# Reading the interface between a minibinder and a HEPN domain protein

The starting design is a helical minibinder of 91 residues. It lays its second and third helices against a helical face of the target, a HEPN domain-containing protein from Barnesiella intestinihominis. Every structure and binding effect described here is computed, not measured.

Target sequence: MSVLKVKSDENIHAANLLIDKSLFTASVHCSYYAAFQMSKYILANFCDVGYEEQDNNSKGQGSHKYVSTVMSDNLEKQNKFCMIDYNRYYKTLKFLRNKADYSTGLIDKEEAEEALKSSRSIISLLISKYCEL

Starting binder sequence: MSFREKLERFRRRFRAVKEAEAPDEEFYELYEEVVRLYYDALDDLADLDDDDDDGDDDDEEELKERYRTLAELLDEMSAYYRERQARAAAA

In silico complex, binder last:
Amino acid sequence: MSVLKVKSDENIHAANLLIDKSLFTASVHCSYYAAFQMSKYILANFCDVGYEEQDNNSKGQGSHKYVSTVMSDNLEKQNKFCMIDYNRYYKTLKFLRNKADYSTGLIDKEEAEEALKSSRSIISLLISKYCEL
Amino acid sequence: MSFREKLERFRRRFRAVKEAEAPDEEFYELYEEVVRLYYDALDDLADLDDDDDDGDDDDEEELKERYRTLAELLDEMSAYYRERQARAAAA
Repeated sequence: MSVLKVKSDENIHAANLLIDKSLFTASVHCSYYAAFQMSKYILANFCDVGYEEQDNNSKGQGSHKYVSTVMSDNLEKQNKFCMIDYNRYYKTLKFLRNKADYSTGLIDKEEAEEALKSSRSIISLLISKYCEL
Repeated sequence: MSFREKLERFRRRFRAVKEAEAPDEEFYELYEEVVRLYYDALDDLADLDDDDDDGDDDDEEELKERYRTLAELLDEMSAYYRERQARAAAA
């Protein structure tokens, strides 16, 4: 279904607005979840890994790792460079989200912008590879 | 070799790959080398955040510069590869 795609698009929009308001930590969260939600959407709608299967093969914290791993494996089958790009953008997002959640350091504007760029890059990559003919 | 020297070497190698339109495998090998340094910089930053004492602010700023500079190079390389693939598909 398209609900997660709609939520992903909303999170991208929110991330941009939050940067404009200097709410950088919250922006990083939105950027991260946009990429996560798009990955789940693509798996369910284009890779035959339905949402129930995603839930069954992951629990709690493992669902994010499961989703990124399965998405990465599917990309590798199609184009190894896309898999490498997906992984590096996701690593940036994971790093920045962990910093936003758990570090004593503040998220600055450049970090929030890097997260947004990484999220947009993942979304563009996934749409290009799975949604275009 | 210093980070700056490594970066300059990567930029020279990337320029050579573009000018020669080197095979995908040669580009791929270079790309992965840069990605590995990018991961190293992020891992070093994560380790620095785990310190229980204020580290040297220069160290953190240097690591931030490293990962951001590598990200810029990777973005350039990725854009080049995508454009090259699009040309090949259209031909």

At one end of the interface, binder F27, Y28 and Y81 gather around target F81. In the middle, binder Y31 hydrogen-bonds to target D85 and R88, while binder D75 forms salt bridges with target R88 and K117. At the other end, binder L42, L45 and A46 rest against target F95. Each design below modifies the working design, meaning the best one so far.

## 1. L74->Y

What happens when binder L74, on helix 3, becomes tyrosine?

Prediction: This design ranks far worse and is dropped. The leucine lies against target R88, whereas the tyrosine version cannot be placed reliably on the target. The larger ring may crowd the middle of the interface.

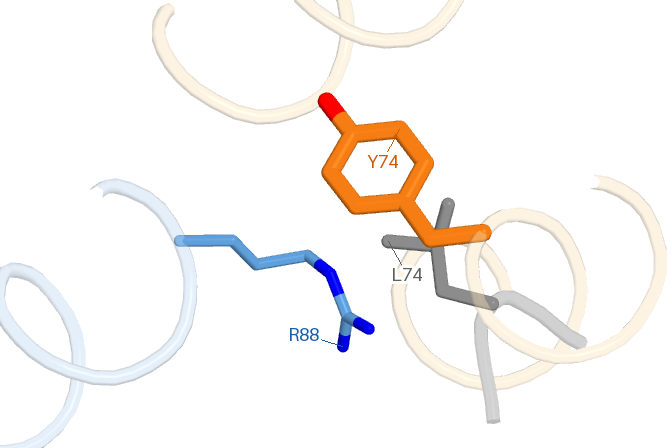
L74->Y beside target R88, with the old side chain gray, the new one orange and the target blue. In every panel, a dashed line is a polar contact in that particular model; the discussion ignores those that don't recur across predictions.

## 2. D75->R

How does a charge reversal on binder helix 3, D75->R, fare?

Prediction: It gives a poorer predicted binder, so D75 stays. The aspartate pairs with target R88 and K117 and hydrogen-bonds to target Y89. With arginine, no dependable bound arrangement emerges, plausibly because positive charges now face each other.

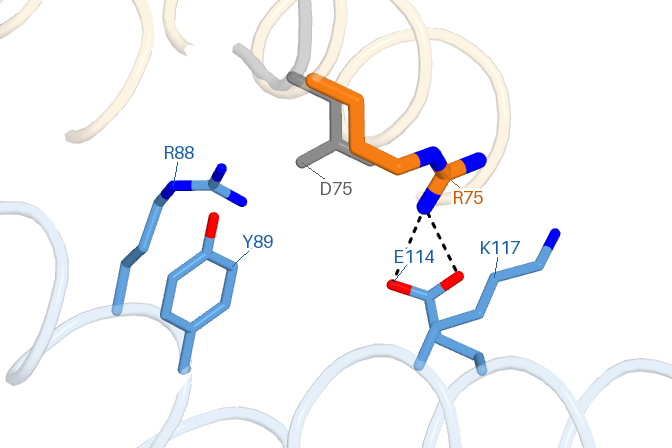
D75->R with target R88, Y89, E114 and K117.

## 3. Y39->S

What follows from shrinking binder Y39, on helix 2, to serine?

Prediction: The modelled interaction gets stronger, and S39 enters the working design. The tyrosine leans on target R88 and K91. Serine gives up R88 but stays against K91 and adds a hydrogen bond to it, suggesting that a small polar group suits this lysine better than a ring does.

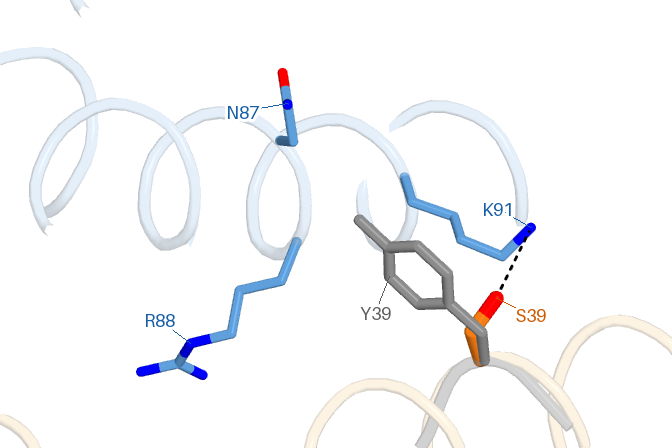
Y39->S near target N87, R88 and K91.

## 4. Y31->F, E60->N and D75->T

What if the binder takes Y31->F on helix 2 with E60->N and D75->T on helix 3?

Prediction: Together they are predicted to weaken binding, and none is kept. F31 still touches target F81, I84 and D85 but lacks the hydroxyl that bonds to D85 and R88. N60 loses a faint contact with target K99, and T75 trades the salt bridges for a hydrogen bond to target K117. Binder V35 and S78 gain contacts with target I84 and R88, respectively. The polar losses probably outweigh these gains, though no single replacement can be blamed.

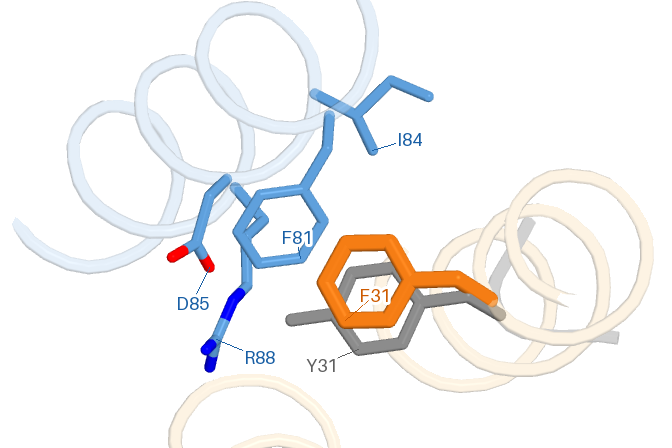
Y31->F among target F81, I84, D85 and R88.

## 5. D75->S

Does it matter if binder D75 alone becomes serine?

Prediction: The design ranks worse and is set aside. Serine hydrogen-bonds to target K117 but cannot reproduce the salt bridges to R88 and K117. This positive patch appears to call for a negative charge, beyond mere polarity.

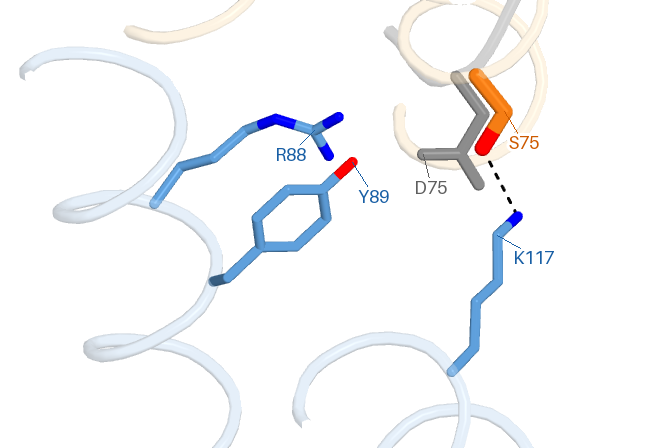
D75->S facing target R88, Y89 and K117.

## 6. E32->N

What does E32->N do on binder helix 2?

Prediction: The modelled interaction gets weaker, so E32 remains. In the working design, the glutamate forms a salt bridge with target K80 and lies along target I84. The shorter, neutral asparagine loses the bridge and only grazes I84, so both charge and reach may count.

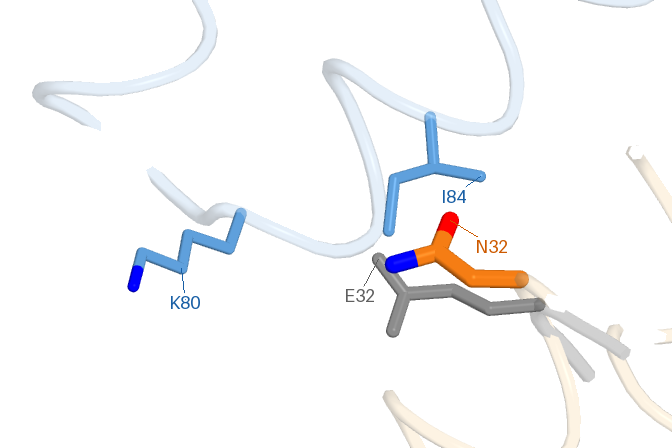
E32->N next to target K80 and I84.

## 7. L74->S

How does the binder respond to a small residue on helix 3, L74->S?

Prediction: It ranks about the same, and the working design keeps L74. Serine touches target R88 as leucine does, and binder V35 gains contact with target I84. Read alongside design 1, this suggests that the position tolerates losing bulk more readily than gaining it.

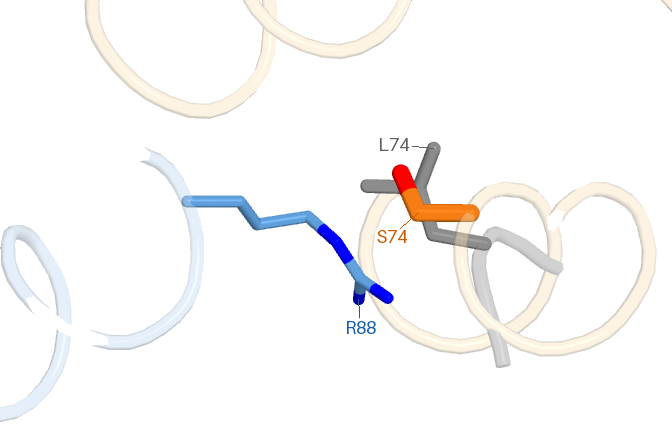
L74->S against target R88.

## 8. F27->W and R82->H

What comes of pairing F27->W on binder helix 2 with R82->H on helix 3?

Prediction: The result is a poorer predicted binder and is discarded. W27 rests on target F81 as the phenylalanine does. R82 only brushes target D85 in the working design, while H82 settles against F81. These contacts do not explain the decline, and either replacement could be responsible.

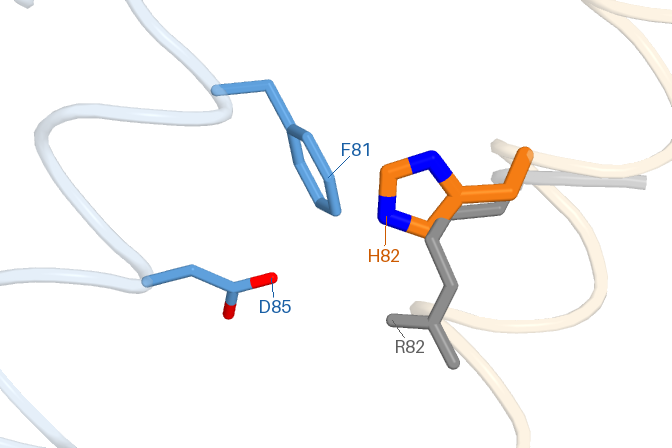
R82->H with target F81 and D85.

## 9. L42->F, A46->V and L74->Y

What happens with L42->F and A46->V on binder helix 2, plus L74->Y on helix 3?

Prediction: The combination ranks far worse and is abandoned. In the working design, L42 sits against target K91 and F95, A46 skims F95, and L74 meets target R88. The new design's placement is too uncertain to read. Because L74->Y causes a large drop alone in design 1, this says little about the other two replacements.

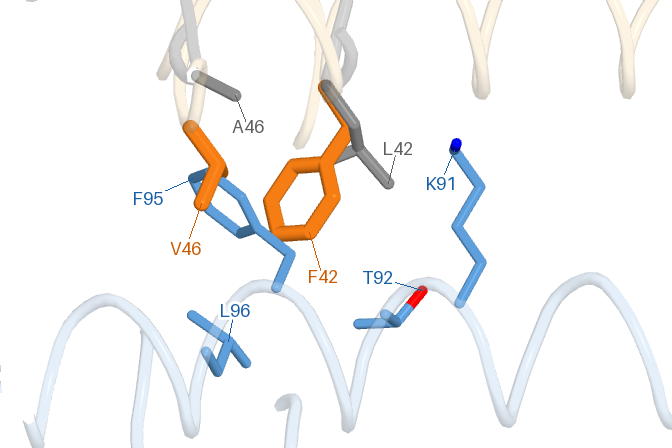
L42->F and A46->V laid onto the earlier design's pose, with target K91, T92, F95 and L96.

## 10. D75->N and Y81->L

How do D75->N and Y81->L, both on binder helix 3, act together?

Prediction: They are predicted to weaken binding, and neither carries forward. N75 hydrogen-bonds to target R88 but forms no salt bridges, while binder L81 keeps the tyrosine's contact with target F81. Binder Y28 gains a hydrogen bond to target N79, and binder V35 reaches target I84. The missing charge fits the other results at position 75, although the lost ring may contribute.

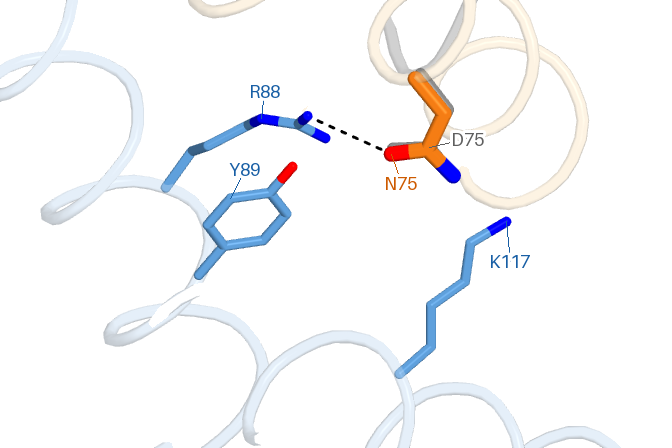
D75->N near target R88, Y89 and K117.

## 11. L42->V

What is the effect of shortening binder L42, on helix 2, to valine?

Prediction: This design ranks worse, leaving L42 in place. Both side chains contact target K91 and F95, and binder V35 even gains target I84, so the contacts offer no clear cause. Valine may fill the space less fully, and it generally favors helices less than leucine does.

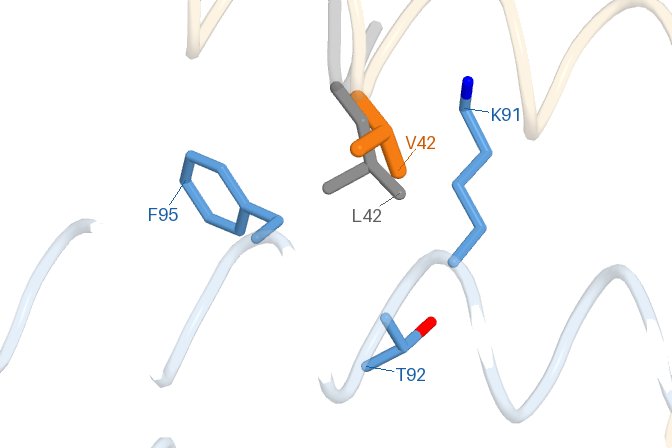
L42->V beside target K91, T92 and F95.

## 12. Y81->H

What if one ring replaces another on binder helix 3, as in Y81->H?

Prediction: The modelled interaction gets weaker, and the tyrosine is retained. Either ring touches target F81, so no lost partner accounts for the result. The smaller, more polar histidine perhaps covers that hydrophobic side chain less well.

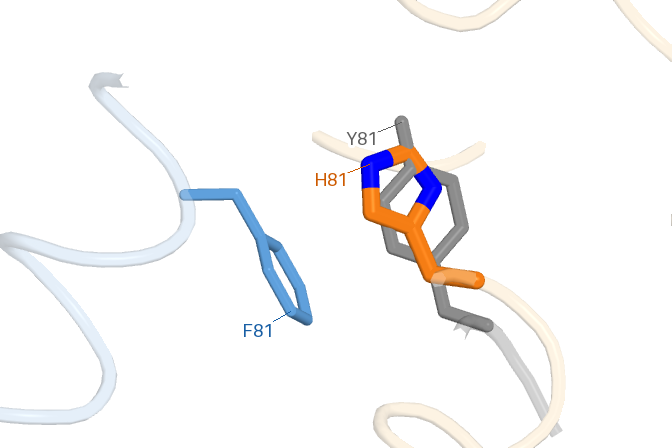
Binder Y81->H against target F81.

## 13. R82->Q

Does removing a charge from binder helix 3 with R82->Q change anything?

Prediction: Modelled binding is essentially unchanged, and R82 stays. Arginine and glutamine each make only glancing contact with target D85 here, so there seems to be little to lose in this arrangement.

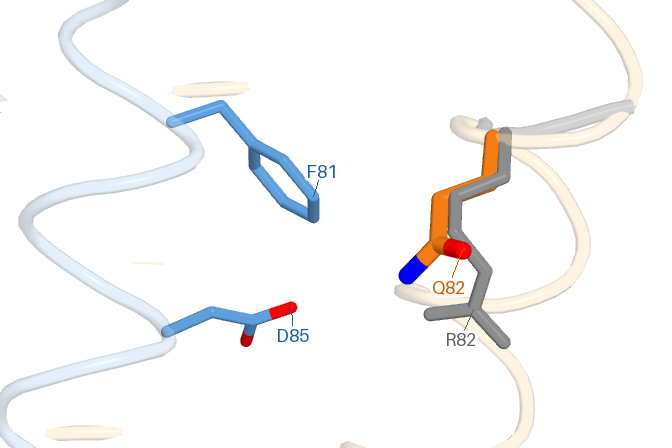
R82->Q near target F81 and D85.

## 14. Y67->K

What does adding a charge to binder helix 3 with Y67->K do?

Prediction: It yields a better predicted binder, which becomes the working design. The tyrosine scarcely reaches target L96 and E111, whereas lysine forms a salt bridge with target E114. The gain likely comes from giving an underused position an oppositely charged partner.

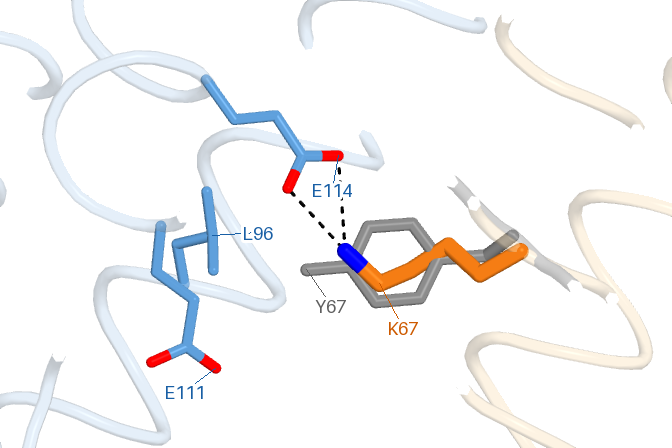
Y67->K with target L96, E111 and E114.

## 15. Y28->E and S78->A

How does the binder fare with Y28->E on helix 2 and S78->A on helix 3?

Prediction: It ranks better, and both replacements carry forward. Y28 lies against target K80 and F81, while E28 keeps only F81. Position 78 exchanges a hydrogen bond to target D85 for contact with F81, and binder V35 meets target I84. A small, helix-favoring alanine may fit well beside the target's ring, but its share of the gain cannot be separated.

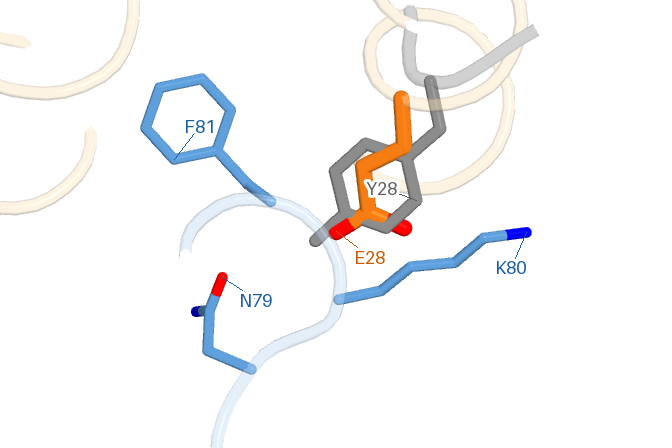
Y28->E beside target N79, K80 and F81.

## 16. D49->E

What follows from lengthening an acid on binder helix 2, D49->E?

Prediction: The ranking hardly moves, so the replacement is not adopted. Aspartate touches and hydrogen-bonds to target S103. Glutamate instead lies along target K99 and forms a salt bridge with it, apparently a roughly even trade.

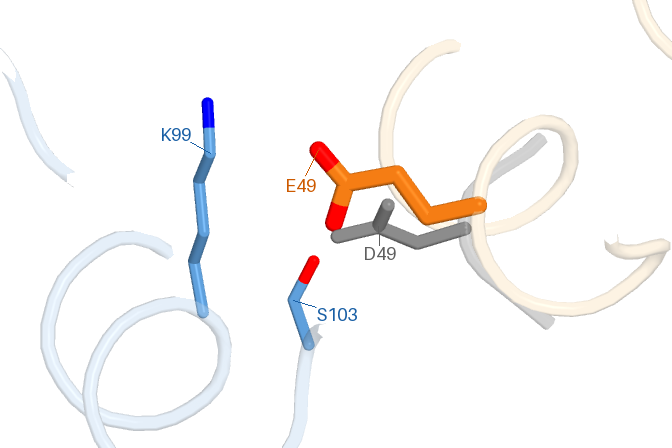
D49->E with target K99 and S103.

## 17. F27->M and A78->Y

What happens when F27->M on binder helix 2 accompanies A78->Y on helix 3?

Prediction: The modelled interaction gets much weaker, and both are rejected. M27 keeps contact with target F81, and Y78 spreads from F81 onto target D85. Binder Y81 gains a hydrogen bond to target N79, but binder R82 loses the salt bridge to D85 that it makes in the current working design. The bulky Y78 may disturb this region, though losing the F27 ring could also matter.

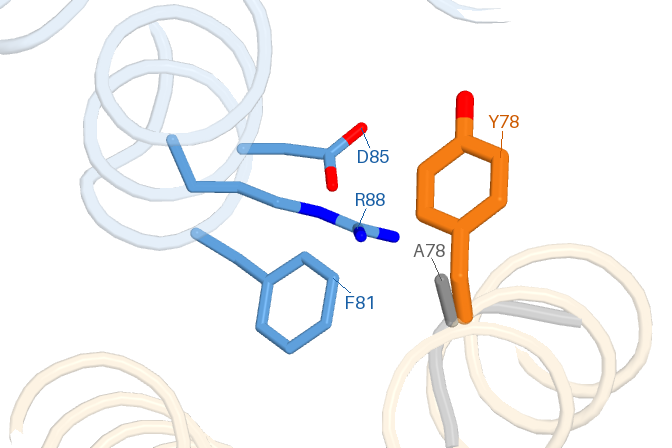
A78->Y among target F81, D85 and R88.

## 18. E28->L, D49->L and D52->G

What comes of E28->L and D49->L on binder helix 2, with D52->G in the following loop?

Prediction: The set is predicted to strengthen binding and joins the working design. L28 touches target F81 as the glutamate does, and binder R82 now meets that ring too. L49 leaves target S103 to rest on target F95 and K99, while position 52 has no lasting contact before or after. Leucines plausibly suit the two aromatic patches better than acids do, but no replacement is tested alone.

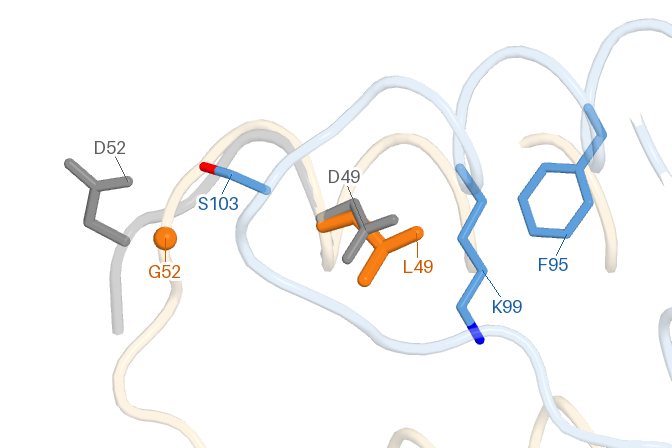
D49->L and D52->G with target F95, K99 and S103.

## The resulting binder

Design 18 is the best overall. It ranks far better than the start, and its interface is predicted with confidence. Relative to the start, it carries Y28->L, Y39->S, D49->L, D52->G, Y67->K and S78->A.

Final binder sequence: MSFREKLERFRRRFRAVKEAEAPDEEFLELYEEVVRLYSDALDDLADLLDDGDDGDDDDEEELKERKRTLAELLDEMAAYYRERQARAAAA

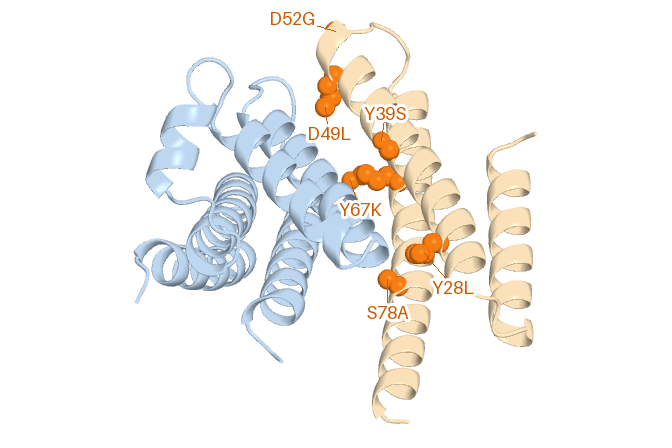
The whole final complex, with the target pale blue, the binder pale orange and side chains that differ from the start as orange spheres.

## What this target wants from a binder

The predictions favor nonpolar cover at both ends of the site. Target F81 is surrounded by binder F27, L28, Y31, A78 and Y81, and target F95 by binder L42, L45, A46 and L49. Single replacements support leucine over valine at binder position 42 and tyrosine over histidine at 81. The case for L28, L49 and A78 rests on combined changes.

Around these patches, the predictions favor matched charges. Binder D75 pairs with target R88 and K117, and every design that replaces it ranks worse. Binder E32 pairs with target K80, and binder K67 with target E114. A small hydrogen-bonding serine at binder position 39 suits target K91. The hydroxyl of binder Y31, which bonds to target D85 and R88, also looks worth keeping, although its removal is never tested alone.

The predictions argue against removing the negative charge at binder positions 32 and 75, and against a large ring at 74 and possibly at 78. At those last two positions, they favor a small or medium side chain that leaves room for the neighboring polar contacts.